Biochemist: One arginine stands out on our target, an Hpt domain-containing protein from Alphaproteobacteria: both helices of the 64-residue starting minibinder reach it.

The target: MAKHEVIQPRNKLREMLGGAKGLDAGAMAKAETAALRMQERTDFTAQAQTSLRRLQAAYARTQHGADSALIGEIFEIAHDMRGEGGSFGFPLVTQIGDILCKYLNKLARPEDIDITVLKLHIDALQAVINQKLKGEGDDIARQVVQGLSTLALGR

The starting binder: MSRRERRRERERELREIREDLQAFAELIREVQENYDPNSPQVREVLDKYKFYYRVGYRLYKELQ

Modelled complex:
């Protein structure tokens, strides 16, 4: 009973173009398949690099004092990276983002943020993203994550 | 993994990226030939697949 075609044909191009007038169905299918492969190869990295640049800019702003709006901005970036890492096979990004989110939630006041702890999270994220460490990483990567957990959360 | 296995894997990946680039270029060409490039929907499609082409080309060059 549960067996029927569950996967709909890929026709996002048809939707975007108001129908597939004058387009070869084979060319559309090939391009949509290629796009999925390209997304698997690169979309997370581009998104992660953008999120990392946003974190670095926010870090620079903490040099002039942190307020609730800035802490909220940093939290939202880390929260987004946490979700994106899990979806694209970068659990180290998820783990670092999660630790940073928890650290920010523990702050009694925005000005209590330890900007060295924030910098260390950003550097770890940069290393993971630049080295394209998919999966759980090696023992060194796991030690870095544990060190961040200890510094940020006392664990 | 042996040197031979690493070389075969790299060559396979290069071939896949090249096929994907060809698919992107073919679609871009057909959309440009058959649709009004001033349509916002058509421009969105073209921008999206041109982005994929640029990304794939960069990866191809890096992997060579």
């Amino acid at each position: 009973m549960a067996k029927h075609e569950v996967i709909q044909p890929r026709n996002k191009l048809r939707e975007m173009l108001g129908g597939a007038k004058g387009l070869d169905a084979g060319a559309m299918a090939k391009a949509e398949t290629a796009a999925l492969r390209m997304q698997e190869r690169t979309d997370f990295t581009a998104q992660a690099q953008t999120s990392l640049r946003r974190l670095q800019a926010a870090y620079a702003r903490t040099q002039h004092g942190a307020d609730s709006a800035l802490i909220g901005e940093i939290f939202e970036i880390a929260h987004d990276m946490r979700g994106e890492g899990g979806s694209f096979g970068f659990p180290l990004v998820t783990q670092i983002g999660d630790i940073l989110c928890k650290y920010l939630n523990k702050l009694a006041r925005p000005e209590d943020i330890d900007i060295t702890v924030l910098k260390l999270h950003i550097d770890a994220l940069q290393a993971v993203i630049n080295q394209k460490l998919k999966g759980e990483g090696d023992d060194i990567a796991r030690q870095v994550v544990q060190g961040l957990s200890t510094l940020a959360l006392g664990r | 993994m042996s040197r031979r296995e690493r070389r075969r894997e790299r060559e396979r990946e290069l071939r896949e990226i090249r096929e994907d680039l060809q698919a992107f270029a073919e679609l871009i060409r057909e959309v440009q030939e058959n649709y009004d490039p001033n349509s916002p929907q058509v421009r969105e499609v073209l921008d999206k697949y041109k982005f994929y082409y640029r990304v794939g080309y960069r990866l191809y060059k890096e992997l060579q």

Structural biologist: That is the target's Arg41. Every structure and outcome we discuss is computed, with no affinity measured. Each mutant is compared with the template, the best binder so far.

Biochemist: Take the binder edits Glu30Gln, Val42Ala and Phe51Thr. Glu30 hydrogen-bonds to the backbone of target Asp24, Val42 grazes target Leu17, and Phe51 has no lasting partner. Is this mutant worth pursuing?

Structural biologist: Yes, it is predicted to bind better and becomes the template. Gln30 keeps the hydrogen bond without facing Asp24 with a like charge, Ala42 still grazes Leu17, and Thr51 settles against target Gly83, Glu84 and Ser87. Less repulsion and a closer fit may both help.

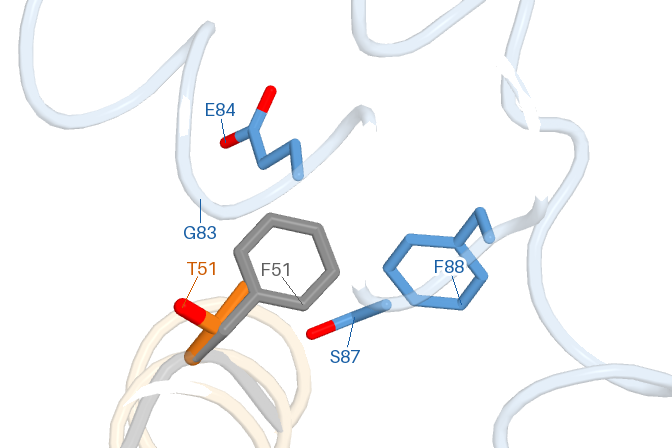
Phe51Thr near target Gly83, Glu84 and Ser87, with the old binder overlaid on the new pose, the old side chain gray, the new orange and target residues blue. In every panel, a dashed line is a polar contact in that particular model; a bond that most other predictions lack is treated as absent in the text.

Biochemist: Now Leu27Val and Glu44Gln. Leu27 touches target Leu13, Met28 and Ala31, and Glu44 touches target Met16. Stronger or weaker?

Structural biologist: Stronger, the prediction suggests, so both edits join the template. Val27 meets target Leu23, Ala27 and Ala31, while Gln44 loses steady contact. The smaller valine may suit this hydrophobic patch, though neither edit is isolated.

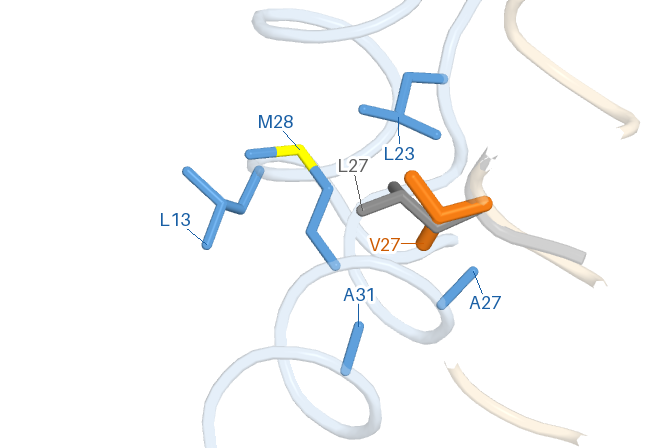
Leu27Val among target Leu13, Leu23, Ala27, Met28 and Ala31.

Biochemist: Consider Tyr49Thr, Arg54His and Arg58His. Tyr49 rests on target Ala31. Both arginines form salt bridges with target Glu84, while Arg54 also binds target Asp80 and Arg58 target Gln47. Does this at least match the template?

Structural biologist: No, its predicted binding falls far short. Thr49 only brushes target Leu13, and neither histidine finds a partner. Shorter and mostly neutral, histidine probably cannot replace arginine against these acids.

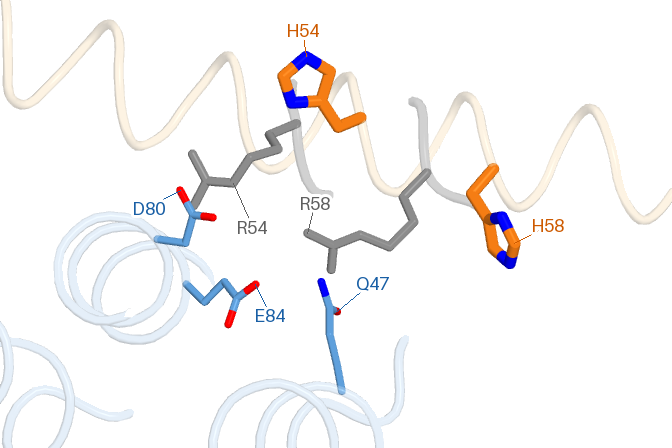
Arg54His and Arg58His near target Gln47, Asp80 and Glu84.

Biochemist: What about Lys48Arg, Tyr52His and Leu59Trp? Lys48 grazes target Ser87, and Leu59 lies against target Arg41. Tyr52 contacts target Ala35, Met38, Gln39, Ser87 and Phe88, hydrogen-bonding to Gln39 and the Ser87 backbone. Is the change neutral?

Structural biologist: No, it is predicted to be very detrimental. Arg48 gains a salt bridge to target Glu32 and Trp59 a hydrogen bond to target Thr42, but His52 retains only Ala35. Losing the tyrosine's network likely outweighs those gains.

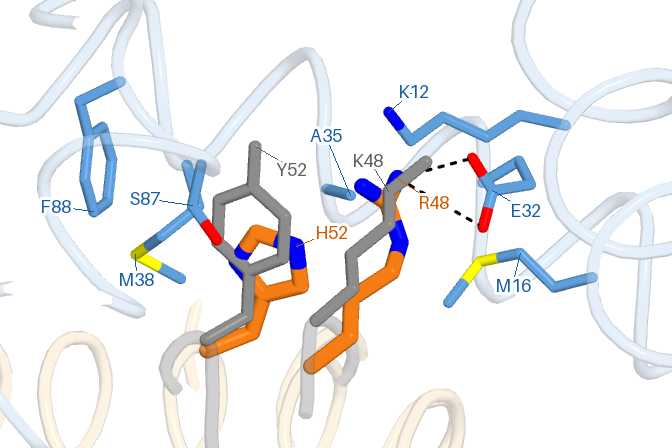
Tyr52His and Lys48Arg with target Glu32, Ala35, Met38, Ser87 and Phe88.

Biochemist: What is expected of Lys48Ile with Tyr49Gln? The old residues have only those modest contacts with target Ser87 and Ala31.

Structural biologist: Binding is likely much impaired. The mutant cannot be placed reliably on the target, so there are no contacts to explain it.

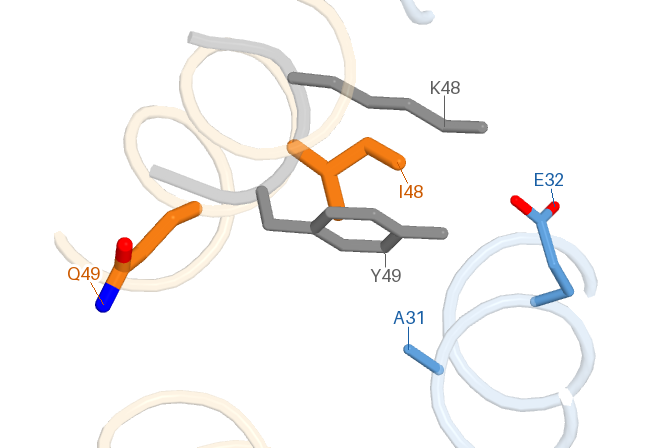
Lys48Ile and Tyr49Gln, overlaid on the earlier pose, near target Ala31 and Glu32.

Biochemist: Try Ile17Phe and Phe24Gln. Ile17 leans on target Arg41, and Phe24 covers target Ala34, Ala35 and Met38. Is the effect on affinity positive, negative or null?

Structural biologist: Negative, as modelled. Phe17 adds contact with Met38, but Gln24 holds only Ala34. A polar amide is probably a poor cover for that nonpolar surface.

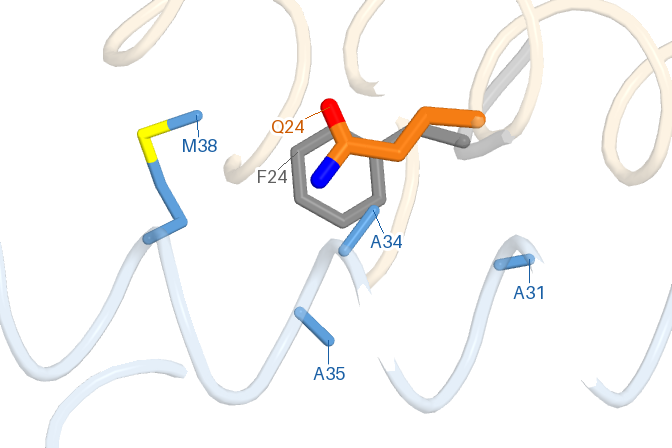
Phe24Gln beside target Ala31, Ala34, Ala35 and Met38.

Biochemist: Next come Phe24Asp, Tyr35Val and Leu59Met. Phe24 and Leu59 sit as before, and the loop residue Tyr35 touches target Gly22 and Leu23, hydrogen-bonding to the latter's backbone. Worth pursuing?

Structural biologist: No, it is predicted to bind worse. Met59 spreads over target Met38, Arg41 and Thr42, but Asp24 of the binder scarcely reaches target Ala34, and Val35 keeps only its packing against Leu23. Removing both rings likely costs too much.

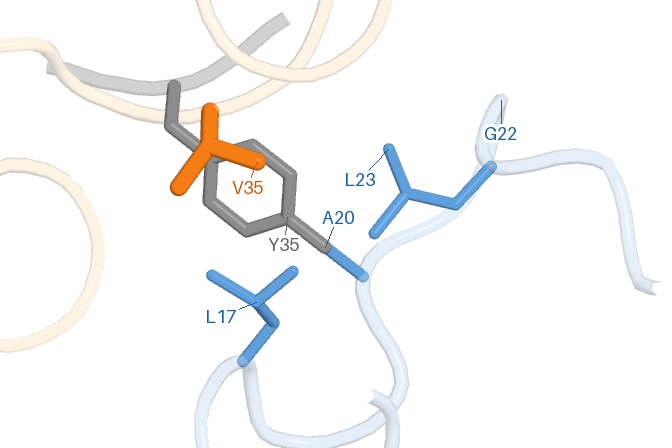
Tyr35Val near target Leu17, Ala20, Gly22 and Leu23.

Biochemist: And Thr51Met, Tyr52Trp and Arg58Asn? Thr51 touches target Glu84, Tyr52 has its broad network, and Arg58 binds target Gln47 and Glu84. A stronger or weaker candidate?

Structural biologist: Much weaker, by prediction. Met51 still touches Glu84, and Trp52 keeps the tyrosine's packing but loses its hydrogen bonds. Asn58 engages nothing. That suggests packing alone is insufficient here, though the loss could come from either position.

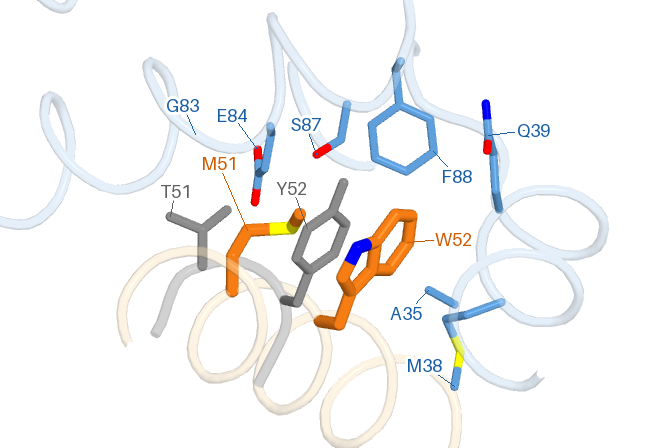
Tyr52Trp and Thr51Met with target Met38, Gln39, Glu84, Ser87 and Phe88.

Biochemist: Take Glu13Trp and Asp20Tyr. Glu13 skims target Arg41, while Asp20 touches target Ala34 and forms salt bridges with target Arg37 and Arg41. Does this clear the template's bar?

Structural biologist: No, it is expected to fall short. Trp13 lies against Arg41, and Tyr20 against Ala34, Arg37 and target Met38. The rings apparently fail to make up for the lost charge pairing.

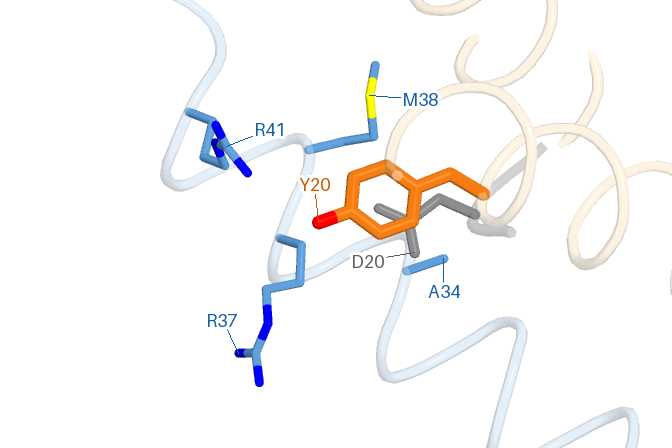
Asp20Tyr facing target Ala34, Arg37, Met38 and Arg41.

Biochemist: Then Asp20Glu, Tyr49Ala and Arg54Gln. Asp20 pairs with those arginines, Tyr49 touches target Ala31, and Arg54 pairs with target Asp80 and Glu84. Is that neutral?

Structural biologist: No, the computed effect is strongly detrimental. Glu20 keeps its salt bridge only to target Arg41, Ala49 loses contact, and Gln54 hardly reaches Asp80. I suspect positions 49 and 54, since changing both also accompanied a large drop earlier.

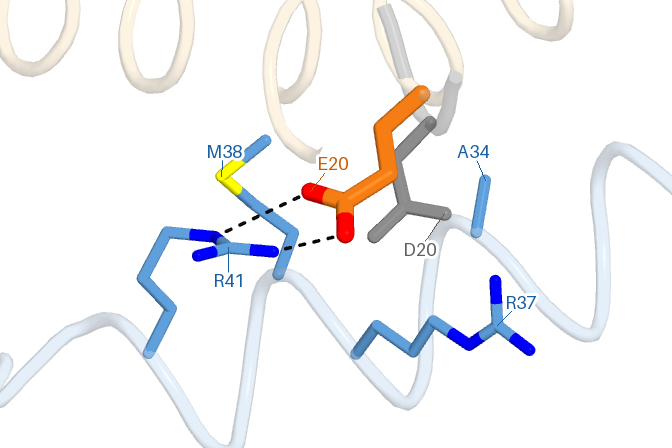
Asp20Glu near target Ala34, Arg37, Met38 and Arg41.

Biochemist: Give me the expectation for Tyr49Trp, Tyr52Glu and Val55Lys. The tyrosines sit as before, and Val55 touches target Thr42, Glu84 and Phe88.

Structural biologist: Binding is likely far poorer than the template's. Trp49 spreads across target Leu13, Ala31, Glu32 and Ala35, but Glu52 merely brushes Ala35 and Lys55 has no stable partner. Charged groups probably suit the surface around Phe88 badly.

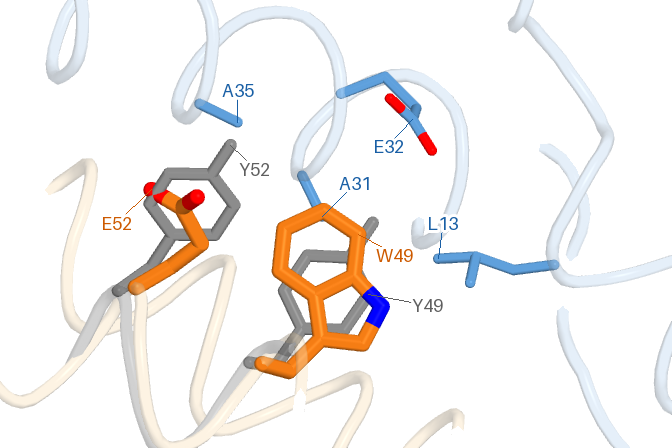
Tyr52Glu and Tyr49Trp near target Leu13, Ala31, Glu32 and Ala35, with the old binder overlaid on the new pose.

Biochemist: How about Ile17Val, Arg58Gln and Leu59Asp? Ile17 and Leu59 lean on target Arg41, and Arg58 binds target Gln47 and Glu84. Positive, negative or null?

Structural biologist: The predicted effect is negative. Asp59 forms a salt bridge with Arg41, but Val17 only skims that residue, and Gln58 grazes Gln47 and loses Glu84. The new ion pair seemingly cannot offset these losses.

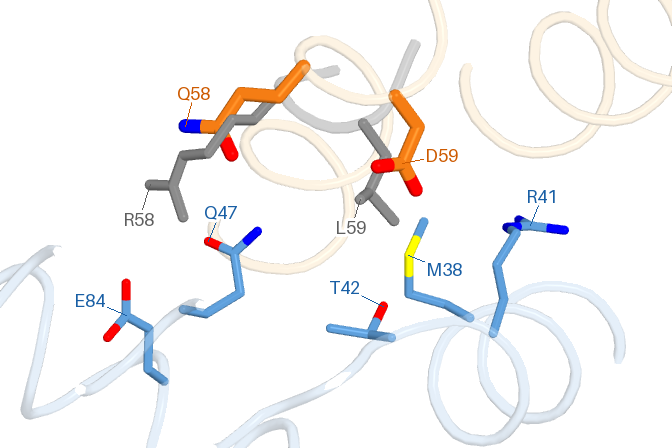
Leu59Asp and Arg58Gln near target Arg41, Gln47 and Glu84.

Biochemist: Consider Gln30Met, Gly56Ala and Leu59Lys. Gln30 touches target Leu23 and hydrogen-bonds to the backbone of target Asp24, Gly56 grazes target Met38, and Leu59 meets target Arg41. Is this one to pursue?

Structural biologist: No, modelled binding is worse. Ala56 rests on Met38, and Met30 lies along Leu23, Asp24 and target Ala27 without the hydrogen bond. Lys59 loses contact, perhaps repelled by Arg41.

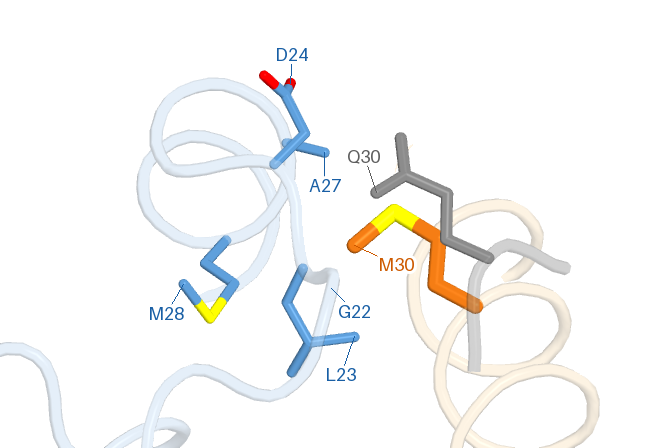
Gln30Met beside target Leu23, Asp24 and Ala27.

Biochemist: Now Ile17Arg, Phe24Leu and Leu59Arg. Ile17 and Leu59 both contact target Arg41, and Phe24 covers target Ala34, Ala35 and Met38. Stronger or weaker?

Structural biologist: Weaker, it seems from the prediction. Arg17 puts a like charge beside Arg41, Arg59 finds no partner, and Leu24 reaches only Ala34. Repulsion and reduced coverage are both plausible causes.

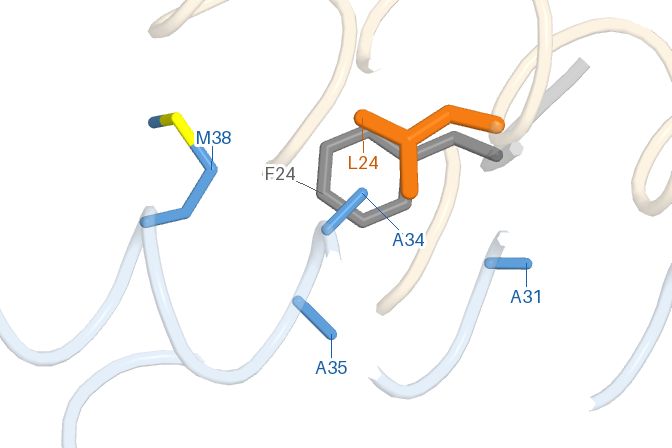
Phe24Leu near target Ala31, Ala34, Ala35 and Met38.

Biochemist: Take Glu13Ala, Glu16Thr and Phe24Tyr. Glu13 skims target Arg41, Glu16 forms a salt bridge with it, and Phe24 covers its usual patch. Is this at least as good as the template?

Structural biologist: No, predicted binding falls below it. Tyr24 touches target Ala34 and Met38 and hydrogen-bonds to the Ala34 backbone. But Ala13 makes no contact, Thr16 only rests on target Arg37, and binder Asp20 loses its bridge to Arg41. Stripping acids from that arginine is the likelier problem.

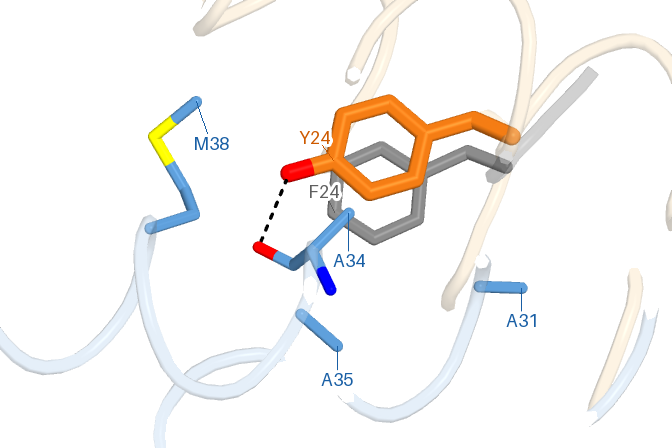
Phe24Tyr beside target Ala31, Ala34, Ala35 and Met38.

Biochemist: What of Glu16Ile and Val27Leu? Glu16 pairs with target Arg41, and Val27 touches target Leu23, Ala27 and Ala31. A neutral change?

Structural biologist: No, it is computed to be detrimental. Ile16 rests on target Arg37 with no salt bridge, and Leu27 returns to target Leu13, Met28 and Ala31. Either could be responsible, as Glu16 is lost again and an earlier edit is undone.

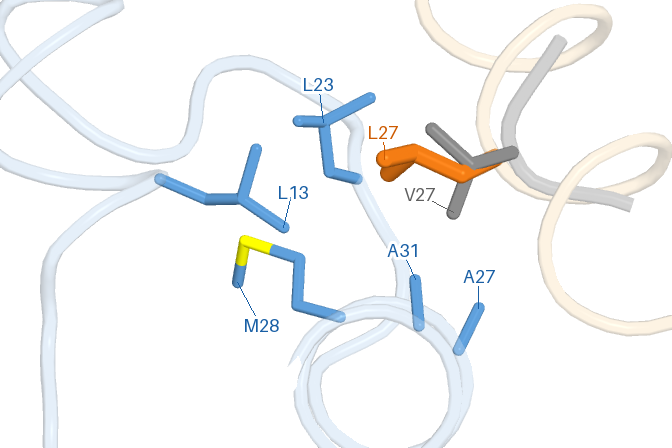
Val27Leu among target Leu13, Leu23, Ala27, Met28 and Ala31.

Biochemist: What is expected of Phe24Tyr, Lys48Gln and Val55Phe? Phe24 covers target Ala34, Ala35 and Met38, Lys48 grazes target Ser87, and Val55 touches target Thr42, Glu84 and Phe88.

Structural biologist: Binding is likely improved, and this becomes the template. Tyr24 again hydrogen-bonds to the Ala34 backbone. Gln48 lies against target Gly86 and Ser87, its backbone hydrogen-bonding to Ser87. Phe55 keeps valine's partners and adds Met38 and target Gln47, probably filling the space better. The binder's acids also shift: Glu13 pairs with target Arg41, Glu16 with target Arg37, and Asp20 lets go of Arg41. No single edit can take the credit.

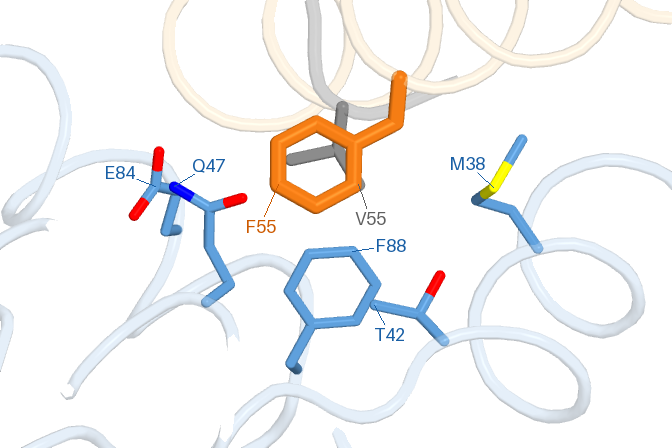
Val55Phe among target Met38, Thr42, Gln47, Glu84 and Phe88.

Biochemist: So which design is best overall?

Structural biologist: That last mutant, which carries Phe24Tyr, Leu27Val, Glu30Gln, Val42Ala, Glu44Gln, Lys48Gln, Phe51Thr and Val55Phe. Its interface is confidently modelled, and its predicted binding is far better than the starting binder's.

Its sequence: MSRRERRRERERELREIREDLQAYAEVIRQVQENYDPNSPQARQVLDQYKTYYRFGYRLYKELQ

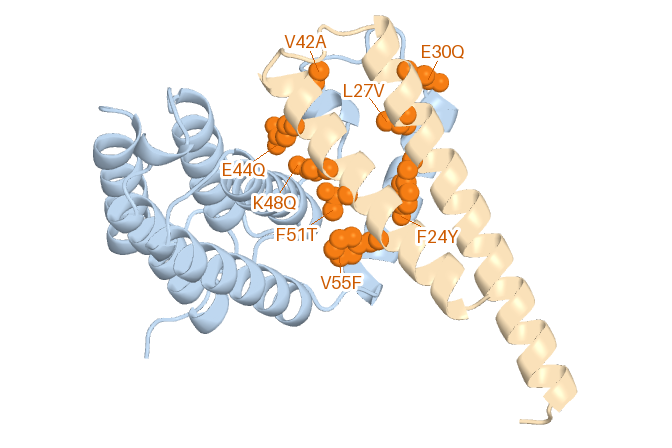
The final complex, with the target pale blue, the binder pale orange and side chains that differ from the start as orange spheres.

Biochemist: What does this target want from a binder?

Structural biologist: The edits came in groups, so these preferences are inferred. On the binder's first helix, the predictions favor acids at 13, 16 and 20 facing target Arg37 and Arg41, an aromatic ring at 24 over target Ala34, valine at 27, and a neutral amide at 30 beside target Asp24. In the loop, they favor Tyr35 against target Leu23.

On the second helix, they favor tyrosines at 49 and 52, where every mutant with a replacement fares far worse. Gln48 and Thr51 suit the stretch around target Ser87, and Phe55 the space by target Met38 and Phe88. Arginines at 54 and 58 suit the area of target Asp80, Glu84 and Gln47.

They disfavor positive charge at 17 or 59 beside target Arg41, charged side chains at 24, 52 or 55, and trading hydrogen bonds or salt bridges for bulk alone.